# Substitutions in a minibinder against a Kazal-like domain

The target is a Kazal-like domain-containing protein from Myxococcota.

Target sequence: MVGGEVGDDCGGLVGLTCGEGLFCAYGPGDLCGAADALGTCAWQPEVCTALWDPVCGCDGRTYSNSCYAASAGVSVSHEGECPAPGNGEGEICGGIAGFRCAAGLACDMSINDFCGADLAGVCVVDDGLGYCTREYMPVCGCDGVTYGNDCERRAAMVALDHEGACR

Starting binder: SVELARLYNRVVMAIEEGASDERVERLKRAFVEASVHARERMPRQLREFFERMADEKRAAGDFAAARNYRRVLEALRRAQ

Predicted complex (target, then binder):
Amino acid sequence: MVGGEVGDDCGGLVGLTCGEGLFCAYGPGDLCGAADALGTCAWQPEVCTALWDPVCGCDGRTYSNSCYAASAGVSVSHEGECPAPGNGEGEICGGIAGFRCAAGLACDMSINDFCGADLAGVCVVDDGLGYCTREYMPVCGCDGVTYGNDCERRAAMVALDHEGACR
Amino acid sequence: SVELARLYNRVVMAIEEGASDERVERLKRAFVEASVHARERMPRQLREFFERMADEKRAAGDFAAARNYRRVLEALRRAQ
Repeated sequence: MVGGEVGDDCGGLVGLTCGEGLFCAYGPGDLCGAADALGTCAWQPEVCTALWDPVCGCDGRTYSNSCYAASAGVSVSHEGECPAPGNGEGEICGGIAGFRCAAGLACDMSINDFCGADLAGVCVVDDGLGYCTREYMPVCGCDGVTYGNDCERRAAMVALDHEGACR
Repeated sequence: SVELARLYNRVVMAIEEGASDERVERLKRAFVEASVHARERMPRQLREFFERMADEKRAAGDFAAARNYRRVLEALRRAQ
């Protein structure tokens, strides 16, 4: 089966292909081929300049410039470097370093029993499914809020200032 | 892990507050021991952080903090 020529449509609902030495290039608005977007068949360059003008490829890798992405047969998702991956469940987040959690995780500061700027926490799944008793044994969070009990403070992911109500 | 995050906080706070060499050494040992079980990118991220802080503190003239950040960095490297 003969694939398309340079400039022909590719991808889309039917999965149109490109001929030898070509790849399906998607433009910035084509969402890497999502939603049945059409790309355009283009040559894979063999030589690129060393210009540093980074792009994030549709494969999630950072390329030195769009030529390098095309040389690998990869369309550009957006200009600029790919976002750094976030840390996984149970790994450190926050702190002076500003460690980020991966998508779907939140930085849980409730592990800390004192207050401070730039404290680290741990990444946890934030599914909103915590259950607490209604026991009233108040604690003061580092956010200045009185929680009815320690379970509620931990569910709010807030570090502990002290036992008892605030102030 | 929670233990590693708590030890990270304690080591960093001790260095920033100018704690004694004995306290920094004790916290460093506990932190480095806990870091052995860290997975994926965390070991590299920790080394990069301590290296960056050592450089920043030296450039700012805070040589005691710079030395202490480097002590932790070297201990992390030896443990790996």

Every structure and outcome here comes from a prediction model, and no binding has been measured.

1. In what direction, if any, does R10K move predicted binding? Result: Upward. Neither arginine nor lysine holds a steady contact with the target here, so the cause is unclear. Elsewhere, binder R6 settles against target I111 and binder E16 against target I96, while binder L46 loses target F99. K10 enters the working design.

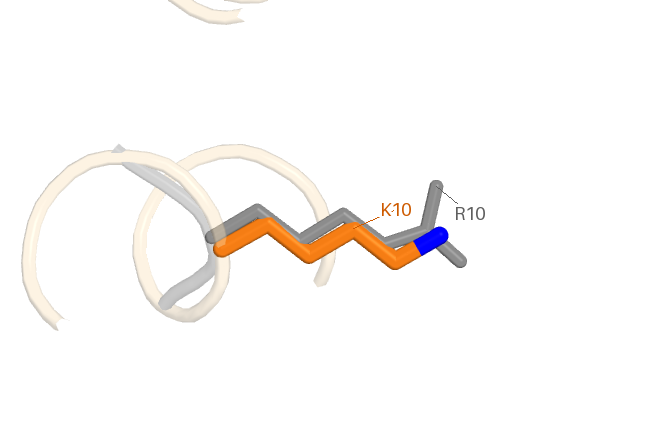
R10K, with no target residue near enough to draw; close-ups show old side chains in gray, new ones in orange and target residues in blue. In every panel, a dashed line is a polar contact in that particular model; the description keeps to bonds found in a majority of the models.

2. What is the net effect on modelled binding of L4M with F49L? Result: A large loss, and the candidate is dropped. The model can no longer place the binder reliably. Binder L4 had rested on target I92, and binder F49 on target I96 and A97. Both replacements are hydrophobic, so shape may matter, but either could be responsible.

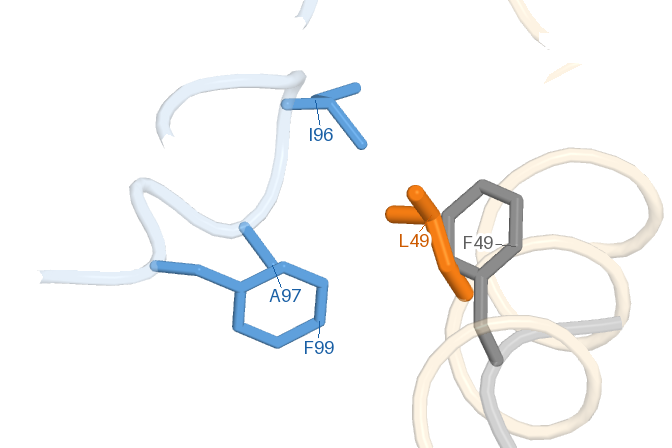
F49L beside target I96, A97 and F99.

3. Is the V2L, Q45S candidate expected to keep, gain or lose binding? Result: Likely to lose it heavily, so neither substitution stays. Its position on the target is uncertain. In the working design, V2 lies against target I111, while Q45 hydrogen-bonds to target N87 and leans on target F99. Serine may be too short for that job, though leucine could also contribute.

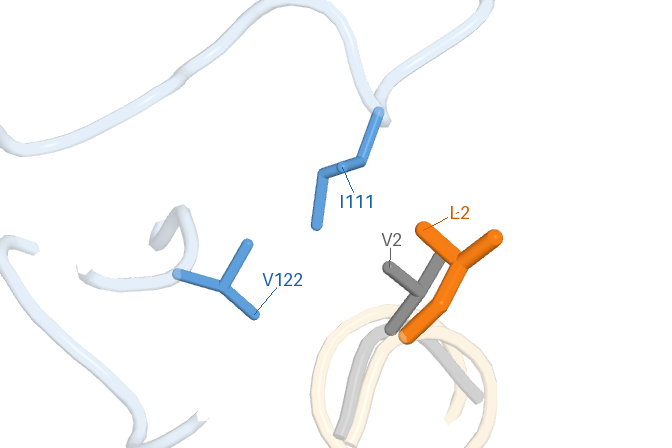
V2L laid onto the earlier design's pose, near target I111 and V122.

4. Does A5K sacrifice predicted binding strength? Result: Yes, a great deal, and alanine stays. No dependable complex emerges. Binder A5, in the first helix, only grazes target I92, I111, G121 and V122. A long, charged lysine probably cannot fit into this tight, nonpolar space.

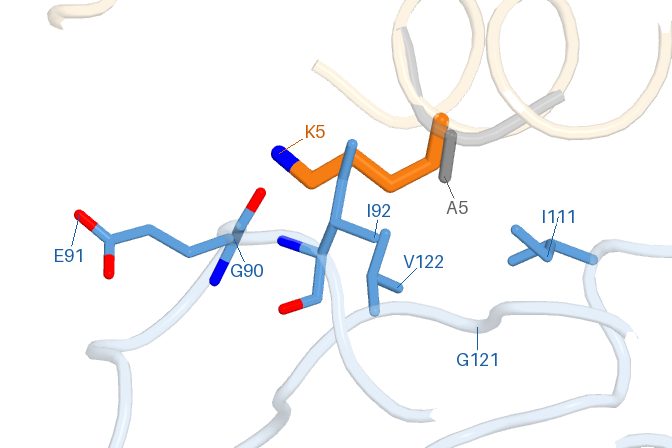
A5K laid onto the earlier design's pose, among target G90, E91, I92, I111, G121 and V122.

5. Claim: the L4M candidate and the working design are predicted to bind about equally. True or false? Result: False; the candidate does worse, and leucine stays. Methionine only brushes target I92, where branched leucine sat snugly, and binder E16 loses target I96. The setback is milder than in candidate 2, suggesting that F49L added damage there.

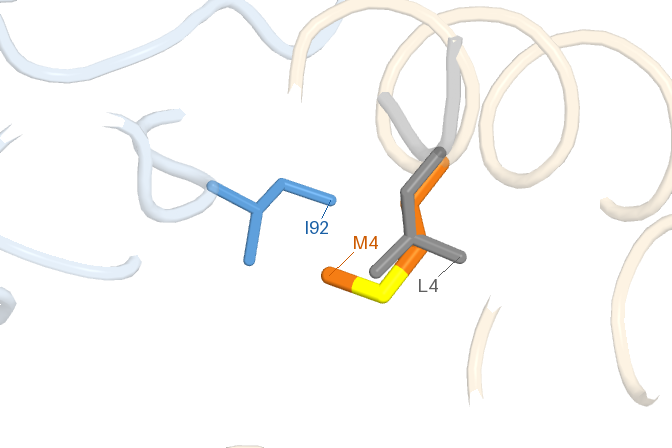
L4M beside target I92.

6. Which way, if any, do V2N and M42Q move computed binding? Result: Upward, and both are carried forward. Binder N2 keeps valine's contact with target I111. Binder Q42, in the third helix, lies against target E91 and I92 as methionine did, and its amide adds a hydrogen bond to the I92 backbone. That bond may outweigh the contacts lost between binder Y8 and target F99 and between binder E16 and target I96, although neither substitution is tested alone.

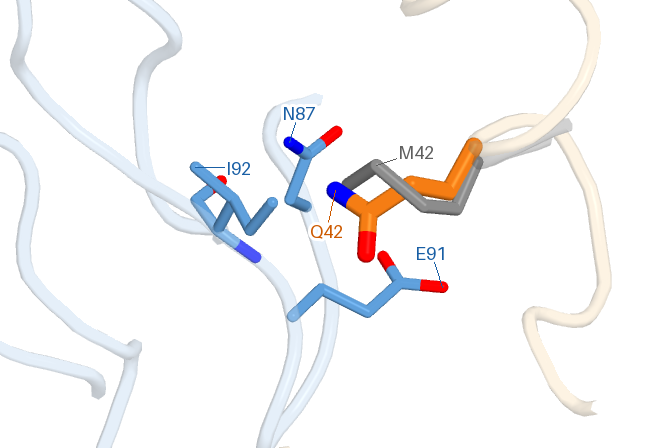
M42Q with target N87, E91 and I92.

7. What is the net effect on predicted binding of R6S, N9V and L46K? Result: A large loss, and all are discarded. The binding arrangement becomes uncertain. Binder R6 had touched target I111 and hydrogen-bonded to its backbone, while binder L46 only skimmed target I92 and F99. Binder N9 had hydrogen-bonded to target N112 and the A120 backbone, nestling against F114, L119 and A120. Valine's side chain cannot make such bonds, so N9V is one plausible cause.

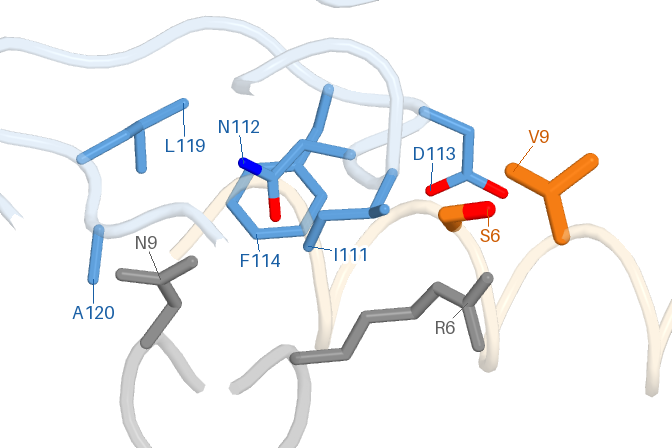
N9V and R6S laid onto the earlier design's pose, near target I111, N112, F114, L119 and A120.

8. Should R6V with Y8L be expected to keep, gain or lose binding? Result: Likely to gain, and both join the working design. Binder V6 gives up arginine's hydrogen bond to the target I111 backbone but sits against both I111 and F114, a greasy surface that should suit valine. Binder L8 retains tyrosine's contact with target I92 but loses A120.

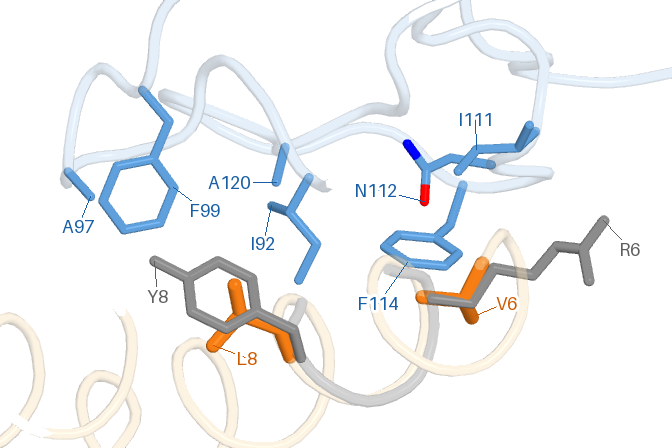
Y8L and R6V with target I92, F99, I111, F114 and A120.

9. Do S1T, A5G and M13F sacrifice modelled binding strength? Result: Yes, severely, and none is kept. The model cannot settle on a placement. Binder S1 had a backbone-to-backbone hydrogen bond with target G90, binder A5 occupied the tight spot by target I92 and V122, and binder M13 rested on target F114. Glycine may loosen the helix, or phenylalanine may crowd F114; the effects cannot be separated.

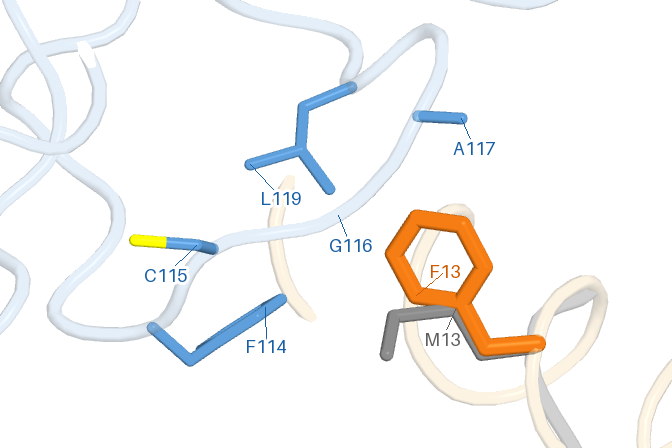
M13F laid onto the earlier design's pose, near target F114, C115, G116, A117 and L119.

10. Claim: N9H with R41Y leaves predicted binding about equal. True or false? Result: False; it is far worse, and the pair is dropped. No trustworthy arrangement is found. Binder R41 had touched target P85 and hydrogen-bonded to the target G86 backbone. Tyrosine may fit that loop poorly, and histidine's ring may not reproduce asparagine's bonds to target N112 and A120.

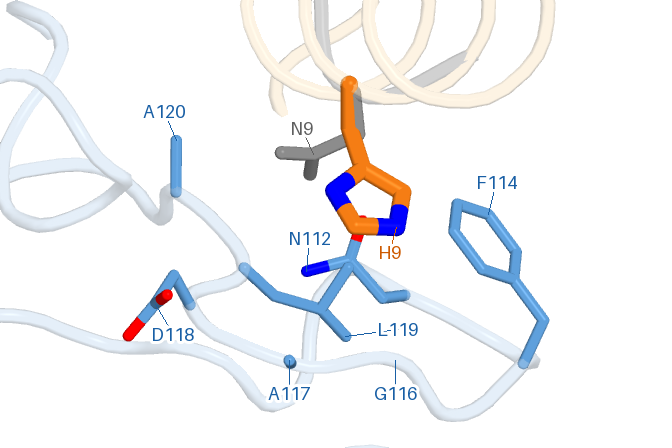
N9H laid onto the earlier design's pose, near target N112, F114, L119 and A120.

11. In what direction, if any, do N9L and E40H shift predicted binding? Result: Sharply downward, so the working design stands. The complex is again poorly defined. Binder E40 had little contact with target E91, whereas binder N9 was closely engaged. Leucine is close to asparagine in size but lacks its amide, which points toward the hydrogen bonds at position 9 without proving it.

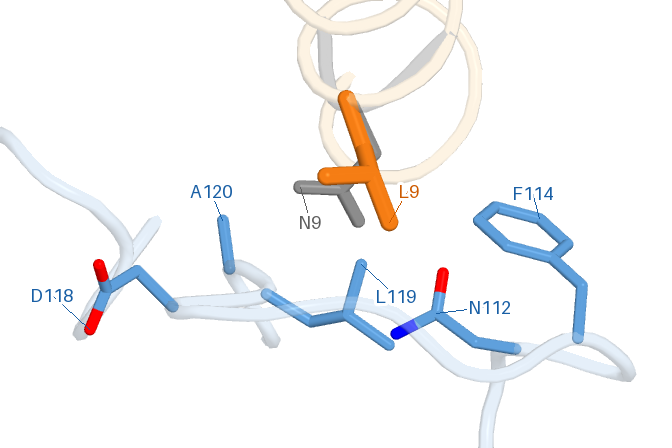
N9L laid onto the earlier design's pose, near target N112, F114, L119 and A120.

12. What is the net effect on computed binding of reverting with V6R? Result: A net loss, and valine remains. Arginine recovers its hydrogen bond to the target I111 backbone and still touches I111, but loses target F114. This isolates position 6, where covering the hydrophobic patch appears to be worth more than the bond.

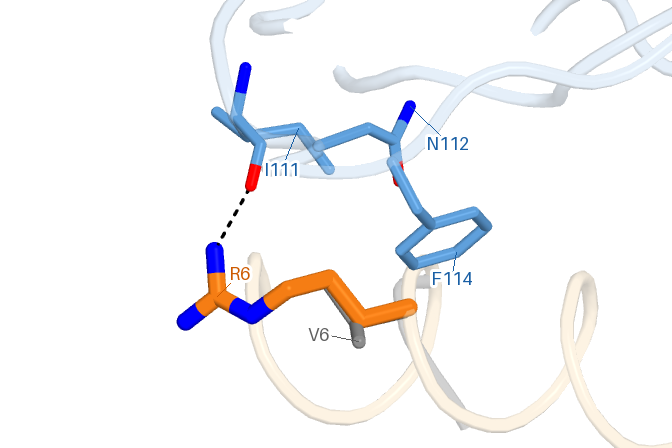
V6R beside target I111, N112 and F114.

13. Is the N2D, R41I, M53R candidate expected to keep, gain or lose binding? Result: Likely to lose much of it, and it is set aside. The model is unsure where the binder sits. New charges arrive at binder position 2, which lay on target I111, and position 53, which grazed target I96. Isoleucine also lacks the side-chain donors that binder R41 could offer the target G86 backbone. Any of these might hurt.

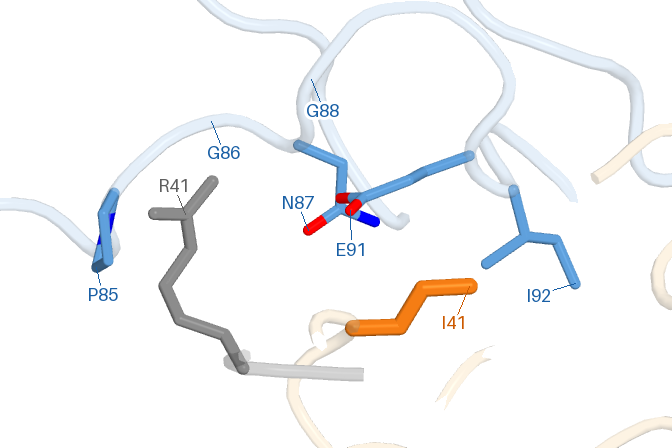
R41I beside target P85, G86, N87, G88, E91 and I92.

14. Do L8Y, V12I and P43Q sacrifice predicted binding strength? Result: No, strength improves, and all are adopted. Binder Y8 regains target A120 alongside I92. Binder I12, like valine, only brushes target I96, and position 43 has no lasting contact before or after. Elsewhere, binder R39 forms a salt bridge with target E91, and binder L46 closes onto target I92. Removing proline might let the third helix settle, but no single substitution can take the credit.

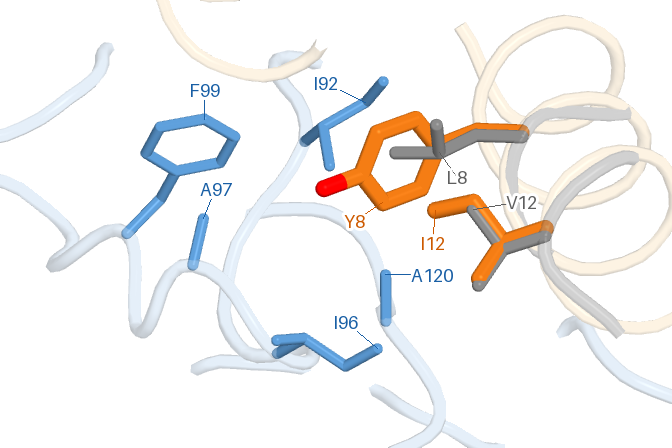
L8Y and V12I with target I92, I96, A97, F99 and A120.

15. Claim: the I12R, R39K candidate matches the working design in modelled binding. True or false? Result: False; it does worse and is not kept. Binder R12 trades a light touch on target I96 for hydrogen bonding to the backbone of target A117 and D118. Binder K39, with its shorter reach, loses the salt bridge to target E91. The new bonding apparently does not cover the losses.

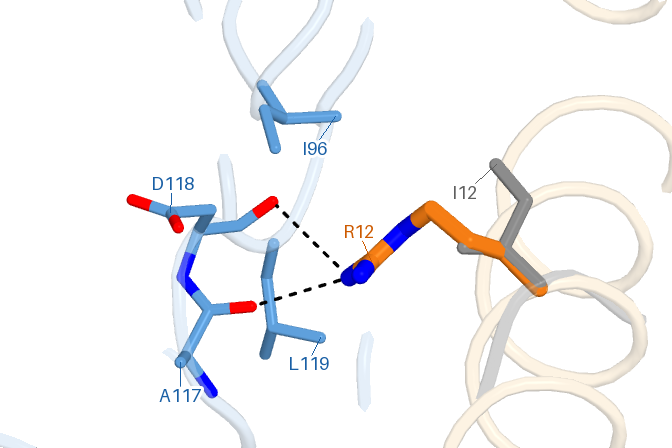
I12R with target I96, A117, D118 and L119.

16. Which way, if any, do N2R and M13W move predicted binding? Result: Far downward, and both are dropped. Binder R2 still lies on target I111, but binder W13 hardly meets target F114, which methionine covered. Binder V6 and N9 lose F114 too. Bulky tryptophan may disturb that whole patch, though N2R could share the blame.

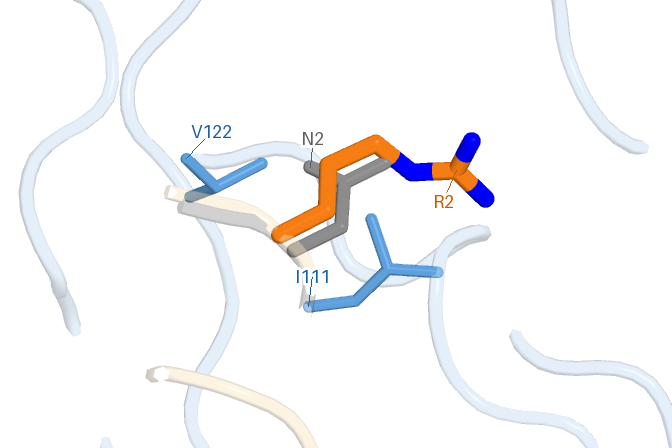
N2R beside target I111 and V122.

17. What is the net effect on computed binding of I12D? Result: A large loss, so isoleucine stays. The binder has no reliable placement. Binder I12 only brushed target I96, so lost contact explains little. Aspartate may instead be unwelcome between hydrophobic I96 and the target's acidic D118.

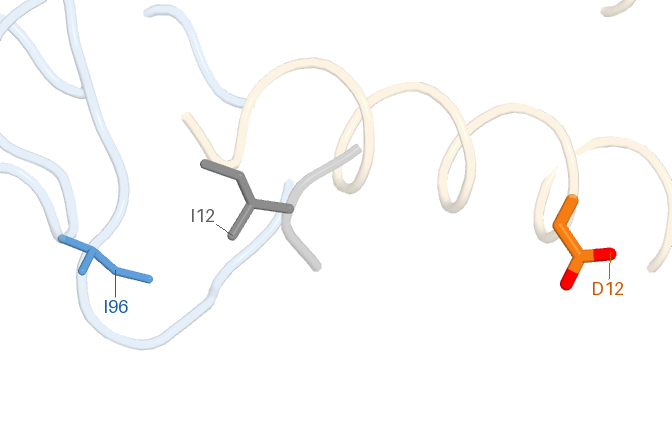
I12D laid onto the earlier design's pose, beside target I96.

The best design overall is candidate 14, which carries V2N, V6 in place of R6, R10K, V12I, M42Q and P43Q, with Y8 restored. It is predicted to bind far better than the starting binder, and its interface is modelled with confidence.

Final binder: SNELAVLYNKVIMAIEEGASDERVERLKRAFVEASVHARERQQRQLREFFERMADEKRAAGDFAAARNYRRVLEALRRAQ

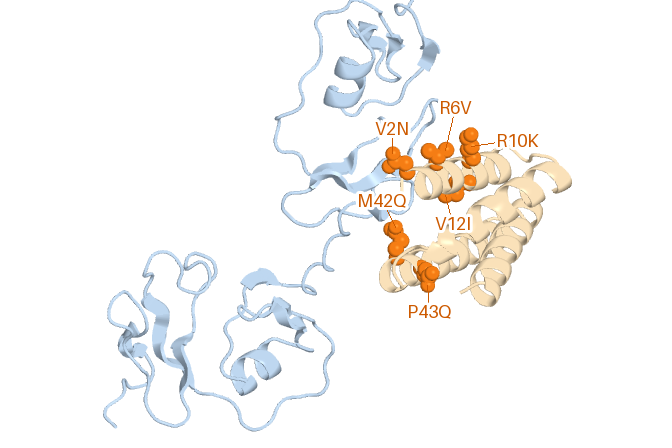
The final complex, with the target pale blue, the binder pale orange and side chains that differ from the start as orange spheres.

For this target, the predictions favor well-fitted hydrophobic side chains with a few precisely placed polar ones. In the binder's first helix, L4 and Y8 cover target I92, V6 spans target I111 and F114, and flexible M13 adds to F114. Binder N9 supplies a compact amide for target N112 and the A120 backbone. Every candidate replacing it fares far worse, though always with other substitutions present.

In and just before the binder's third helix, the favored design offers the positive charges of R39 and R41 to target E91, and the amides of Q42 and Q45 to the target I92 backbone and N87, respectively. Binder L46 adds nonpolar cover on target I92, and aromatic F49 on target I96 and A97.

The predictions favor keeping binder position 5 small, as alanine, and position 12 nonpolar. The clearest things to avoid are lysine at 5 and aspartate at 12, followed by methionine at 4 and arginine at 6. Aromatic rings at 13 also look risky, though they appear only in combinations.